Researcher: The binder covers a largely hydrophobic surface formed by two helices and their connecting loop, on serine acetyltransferase from the Terrabacteria group.

The target sequence is MVRDYDPSVTSNLQVILTYSGLHAVWFYRLSHKLWKRKLHLAAQCISQFARVWTGVEIHPAAKIGKRLLIDHGTGVIIGETAIIGDDVVIYQGVTLGGVDNQPGRRHPRIGNKVFIGAGAAVLGAITVGDGAKVGALALVLKDVPAEHTAVGNPARFIPPKNR

The starting minibinder, of 72 residues, is DERELMEEAVELFANAIDEELMALVMEAMREIWEAVDSVDEGDDEELNEKVVKIFRKLKKRIEKIIARRANQ

Here is the predicted structure of the unmutated complex.
């Protein structure tokens, strides 16, 4: 255990405990547990409380892998049928939403190790491939190939440099 | 019932968000987490009963805080 001379070390611990993105994911994990146990109202109430507290709206039914990082949190919306892999980073204002009311999956599938920049919208039952990057404020309406970078509104896809 | 209790707790909290009330909410959420872990899958009725009890306790504690503050 490291002894620090700077009060900011204690302040950093407090910041981690109040970090809205960490709270949002924790509330989601709880609401998802209740959702799977068929306590849908309780799950949705917890999700709505989390939205008020953190600014992040994650539907309890969403399927989210390990180590999701929501950075700066405010304004993130993750829809009911969204699927997110492991090691994903999502910045503030990102929407993983639907474009219609079709039954079944109508929200995006996000692969592993995907980065989604601030304010981007990824809409519809599309797939963002493993290792892809979505640029800030991009509007993604079509599948993004693995390791490609989606930029712009509507997004264009830029292949990785070595591929 | 479960729905009414949940809606009442959320309304009370939304109108009085602060550090003291948040600490009570976080304690309740940890208790719910523990209840989910302690009740076997398929025993959803038992889990529901535990969750309702936790929310009732939370509601009462919040009401006490609001009443105490109204008298200060």

Modeller: All structures and outcomes here are computed rather than measured, so real binding may differ.

Researcher: The first mutation is I to V at position 32, in the binder's second helix, where isoleucine rests against target L30 and L34. What happens?

Modeller: Computed binding goes down, and the start remains the parent sequence. The design has no reliable placement on the target. Valine is a carbon smaller and may fill the space beside those leucines less well.

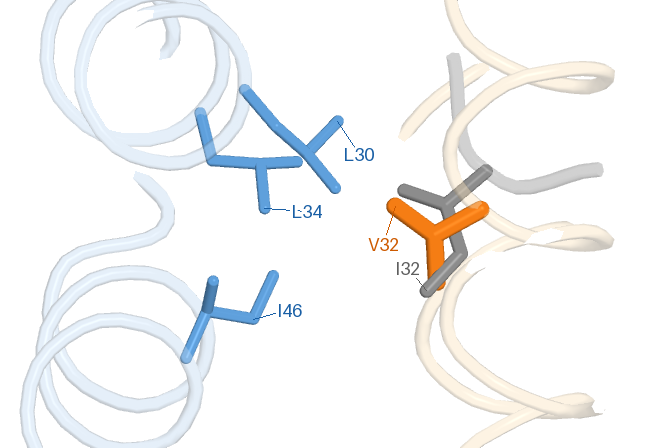
I to V at position 32 near target L30, L34 and I46, with the old side chain gray, the new one orange and target residues blue. Each close-up shows one of several predicted models, with close polar atoms joined by dashes; the description keeps to bonds found in a majority of the models.

Researcher: What about M to I at position 6, M to E at 29 and V to M at 36? On the target, these touch A42 and C45; W26, F27, L30 and I46; and K33 and L34, respectively.

Modeller: The combination is predicted to be tolerated, without displacing the parent sequence. Binder I6 meets target L41 and C45, E29 retains only target F27 and L30, and M36 keeps valine's partners. New contacts, including binder F55 against target I46, may offset the losses.

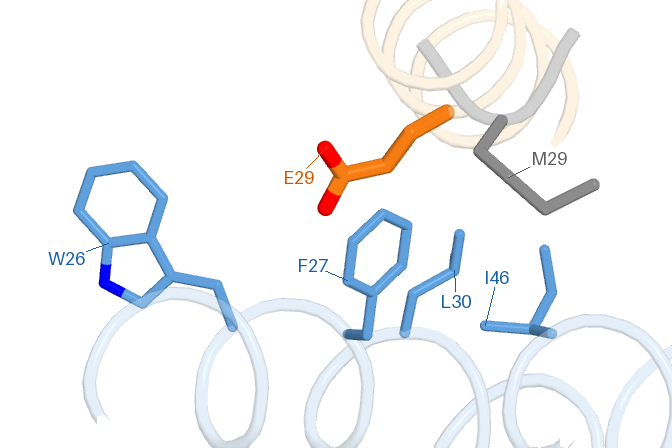
M to E at position 29, with target W26, F27, L30 and I46.

Researcher: And V to I at position 36 alone, against target K33 and L34?

Modeller: The predicted effect is neutral, so the parent sequence stays. Isoleucine keeps both partners, though some contacts elsewhere disappear. This site seems to accept a somewhat larger hydrophobic side chain.

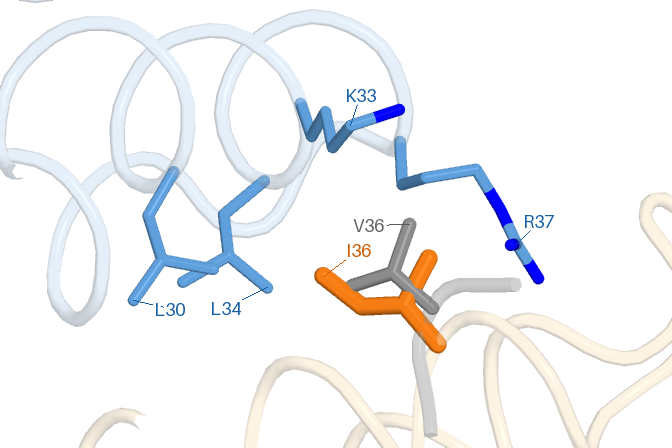
V to I at position 36, with target L30, K33, L34 and R37.

Researcher: Next are F to Q at position 13, W to V at 33 and D to H at 44. The phenylalanine touches target F49, the tryptophan spans target W26, R29, L30 and K33, and the aspartate forms a salt bridge with target R37.

Modeller: Together they are predicted to be damaging, and no dependable complex emerges. Losing large aromatic surfaces is a plausible cause, but no single mutation can be blamed.

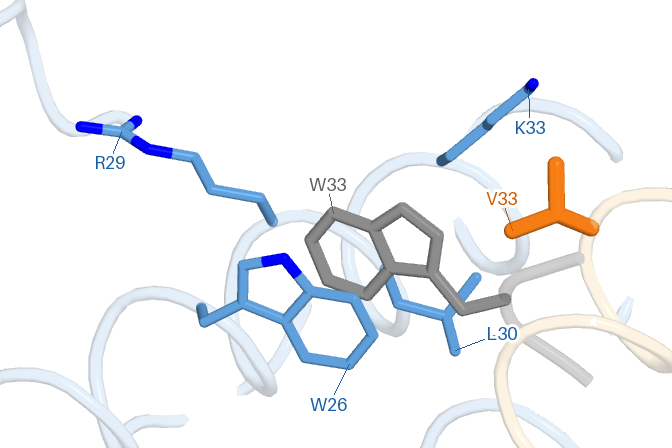
W to V at position 33, with target W26, R29, L30 and K33.

Researcher: What does I to V at position 17 do? That loop residue only grazes target W53.

Modeller: Computed binding is about unchanged, and the mutation is not kept. Valine also just brushes that tryptophan, so the missing carbon probably contributes little here.

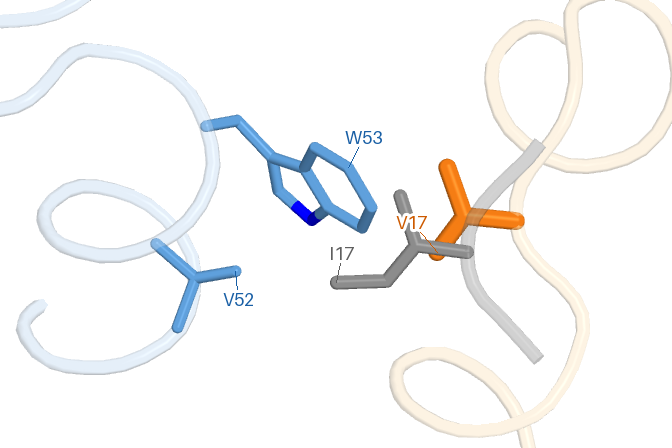
I to V at position 17, with target V52 and W53.

Researcher: Consider M to D at position 22, V to H at 25 and L to F at 47. Their respective target partners are F49 and W53; F49; and R37 and L39.

Modeller: The predicted effect is negative. The binder's position becomes uncertain, leaving no contacts to interpret. Polar groups may suit the aromatic patch poorly, or phenylalanine may crowd the target loop.

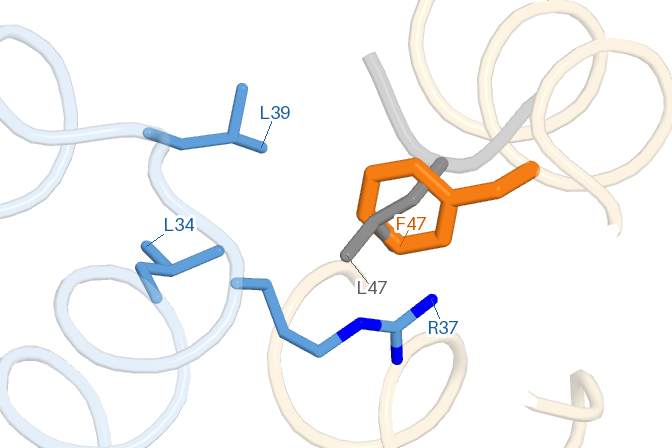
L to F at position 47, laid onto the earlier design's pose, with target L34, R37 and L39.

Researcher: How about V to P at position 10, F to I at 13 and M to K at 29? The valine skims target C45, the phenylalanine meets target F49, and the methionine lies among target W26, F27, L30 and I46.

Modeller: Computed binding goes down, with no trustworthy arrangement of the chains. Proline may disrupt the first helix, and lysine may fit its hydrophobic surroundings poorly, although an earlier design tolerates glutamate there.

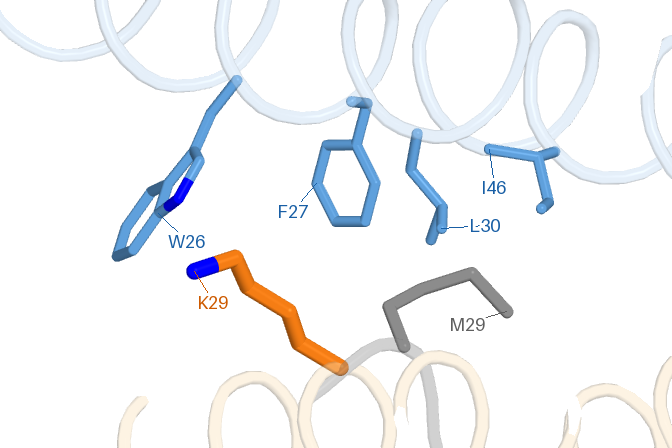
M to K at position 29, with target W26, F27, L30 and I46.

Researcher: Now take I to R at position 32, against target L30 and L34, with E to P at 41, a loop residue in marginal contact with target R37.

Modeller: This pair is predicted to be damaging, and the binder finds no convincing placement. Putting a long, charged side chain among leucines is the likelier problem, though it is not isolated.

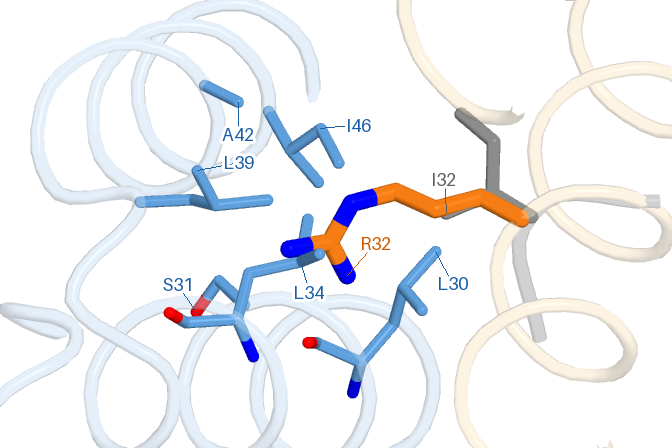
I to R at position 32, laid onto the earlier design's pose, with target L30, L34, L39 and I46.

Researcher: What follows from A to E at position 14 and M to R at 22? The alanine, in the first helix, has no consistent partner, while the methionine, in the second, touches target F49 and W53.

Modeller: Computed binding goes up sharply, and this becomes the parent sequence. Binder E14 reaches target V52, while R22 keeps target W53, perhaps because arginine can lie along an aromatic ring. Binder M6, V10 and I17 gain packing against target L41, Q48 and V52, respectively, although binder D37 loses its salt bridge to target K33. Closer engagement of the first helix may explain the gain.

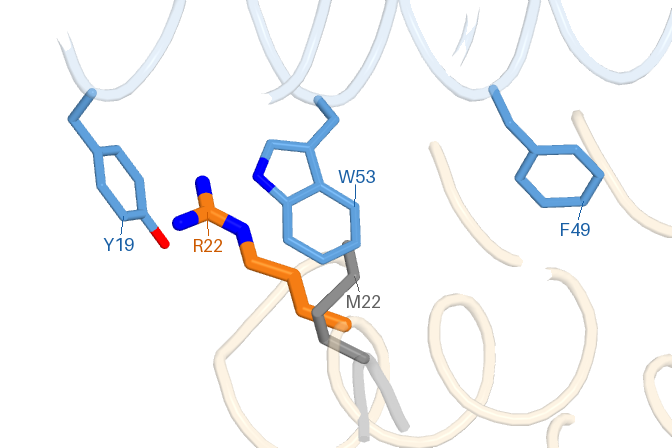
M to R at position 22, with target Y19, F49 and W53.

Researcher: Then come V to T at position 39, E to P at 41 and E to R at 49. In the binder loop, V39 makes a backbone hydrogen bond to target R37, and E41 now leans on that arginine. Binder E49, in the third helix, has no regular contact.

Modeller: The predicted effect is positive, and all three carry forward. Threonine keeps the backbone bond, proline only brushes target R37, and the new arginine has no steady partner. Binder V51 gains target L39, while binder V36 loses a backbone bond to target R37. Proline might stiffen the loop usefully, but the contacts offer no clear explanation.

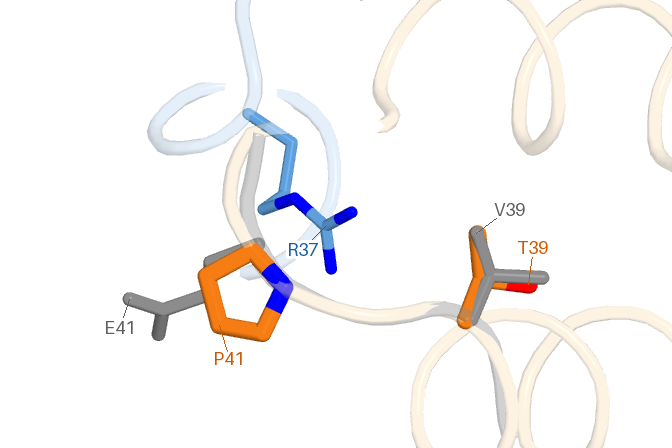
V to T at position 39 and E to P at position 41, with target R37.

Researcher: What about reverting E to A at position 14? In this parent sequence, the glutamate touches target V52 and forms a salt bridge with target R51.

Modeller: Computed binding goes down steeply, so glutamate stays. Alanine makes no lasting contact. This isolates position 14 as important, probably because glutamate supplies both reach and a complementary charge.

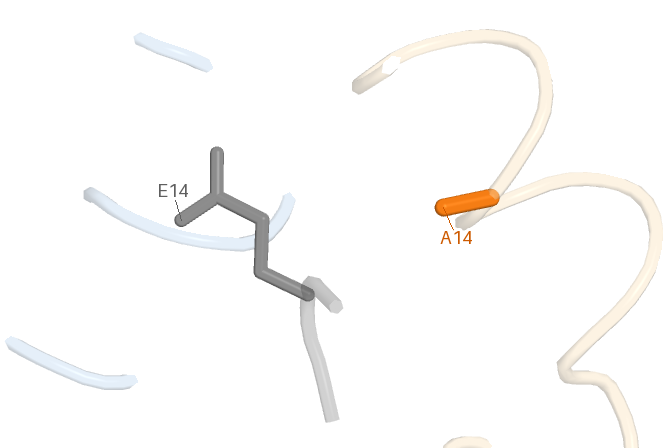
E to A at position 14, with the old binder laid onto the new pose.

Researcher: And A to V at position 9 with V to F at 25? The alanine scarcely reaches target F49, while the valine sits against target F27, F49 and W53.

Modeller: The pair has a negative predicted effect. Both new residues touch target F49, but position 25 loses its other partners. Binder I32 also loses target I46, and binder L58 loses target F49. The added bulk may hold the surfaces apart.

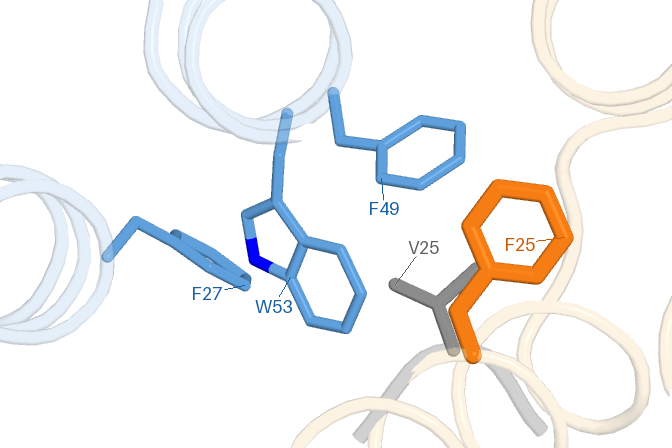
V to F at position 25, with target F27, F49 and W53.

Researcher: Another design has W to Q at position 33 and V to I at 51. The tryptophan covers target W26, R29, L30 and K33, and the valine meets target L39.

Modeller: That is predicted to be damaging. Glutamine touches target L30 and hydrogen bonds to target K33, while isoleucine switches to target L34. Binder I32 and V36 lose packing too. A hydrogen bond may be a poor substitute for the broad tryptophan ring.

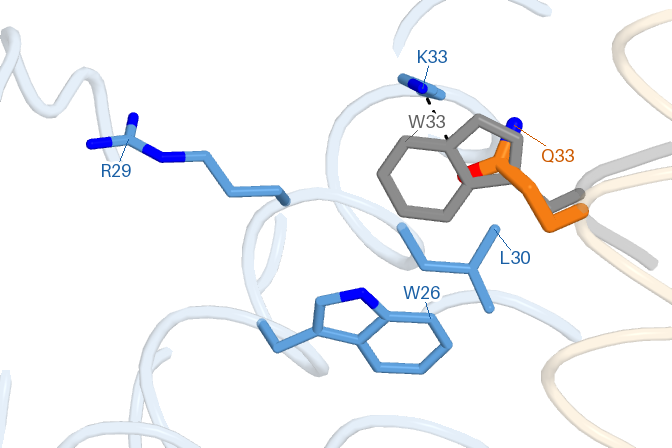
W to Q at position 33, with target W26, R29, L30 and K33.

Researcher: What of R to K at position 3, which touches target L41, and D to I at 40, which has a backbone hydrogen bond to target R37?

Modeller: Computed binding goes down. Both interactions survive, and binder V10 and M29 even gain target C45 and F49, respectively, so the contacts do not explain the decline.

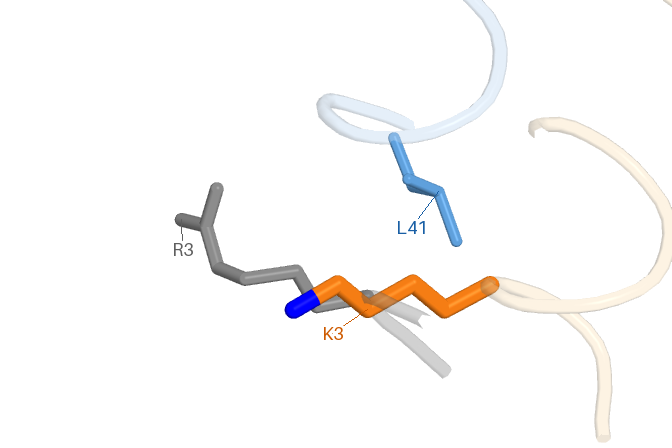
R to K at position 3, with target L41.

Researcher: Next, V to L at position 10, E to R at 14 and N to E at 48. Their respective target partners are Q48 and F49; R51 and V52; and L39.

Modeller: The predicted effect is strongly negative. Positions 10 and 48 keep their partners, but binder R14 lacks the salt bridge and only skims target V52. Binder F55 also loses target F49. Losing the charge pair is a likely cause, consistent with the alanine result, and repulsion from target R51 may contribute.

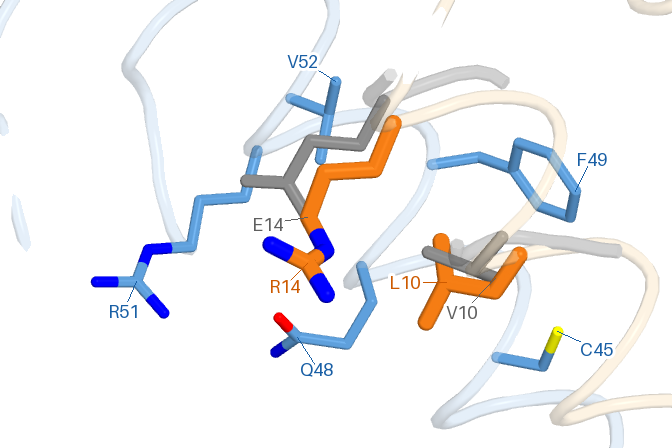
V to L at position 10 and E to R at position 14, with target C45, Q48, F49, R51 and V52.

Researcher: How do M to D at position 6, R to I at 22 and I to V at 32 fare? The methionine touches target L41, A42 and C45, the arginine target W53, and the isoleucine target L30, L34 and I46.

Modeller: They are predicted to be severely damaging. The binder shifts, aspartate has no stable contact, and binder R3 and V10 lose their packing. Position 22 keeps target W53, while position 32 loses target I46. A charge facing hydrophobic residues may dislodge the first helix, and the valine mutation is already unfavorable alone.

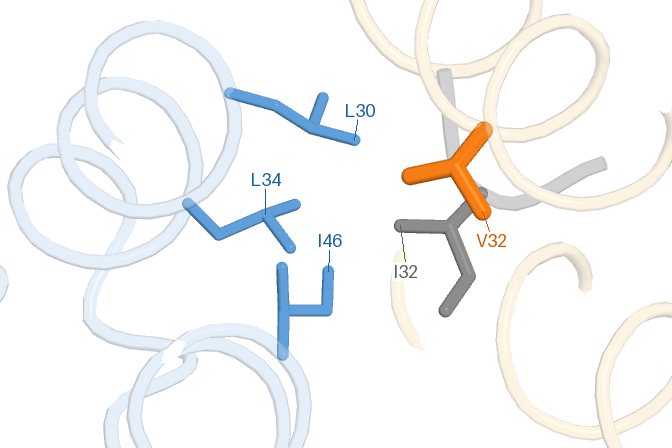
I to V at position 32, with target L30, L34 and I46.

Researcher: And D to V at position 44, in the third helix? Aspartate lies against target R37 and forms a salt bridge with it.

Modeller: This is predicted to be advantageous, and it is kept. Valine only grazes target R37, K38 and L39, but binder V36 and P41 gain backbone hydrogen bonds to target R37, and binder V10 gains target C45. Removing the salt bridge may free the arginine to engage the backbone.

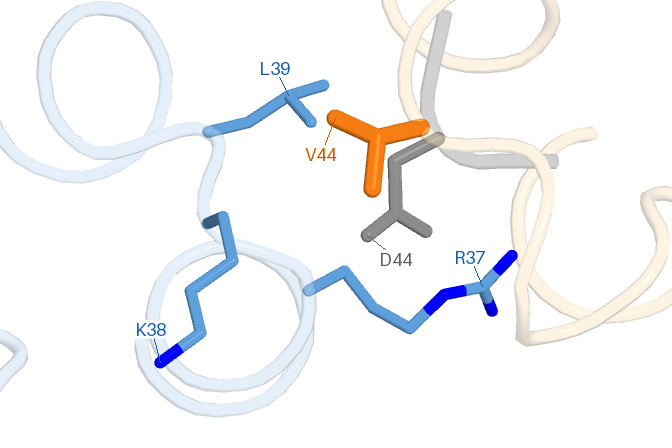
D to V at position 44, with target R37, K38 and L39.

Researcher: Which design is best overall?

Modeller: That one, with computed binding far above the start. It carries A to E at position 14, M to R at 22, V to T at 39, E to P at 41, D to V at 44 and E to R at 49.

Its sequence is DERELMEEAVELFENAIDEELRALVMEAMREIWEAVDSTDPGDVEELNRKVVKIFRKLKKRIEKIIARRANQ

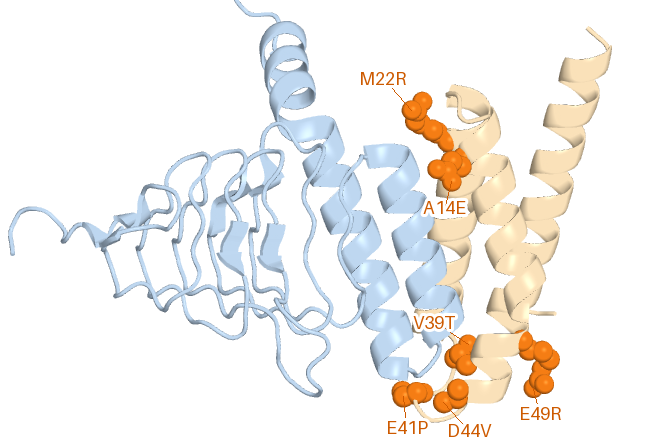
The final complex, with the target pale blue, the binder pale orange and side chains that differ from the start as orange spheres.

Researcher: What does this target want from a binder?

Modeller: The predictions favor a hydrophobic center with polar interactions at its edges. Binder M6, V10 and F13 cover the target helix from L41 to W53, supported by binder F55 and L58. Binder M26, M29, I32, W33 and V36 cover the target stretch from W26 to L34. Single mutations support glutamate over alanine at position 14, opposite target R51, and isoleucine over valine at 32. Grouped mutations suggest keeping methionine at 6, a compact hydrophobic residue at 25 and tryptophan at 33, while arginine at 22 is compatible with target W53.

Target R37 appears best served by backbone hydrogen bonds from binder positions 36, 39, 40 and 41, with valine rather than aspartate at 44. The predictions disfavor designs that remove the negative charge at 14, add bulk at 9 and 25, put proline in the first helix, or place charges at 6 or 32, though most of those warnings rest on combined mutations.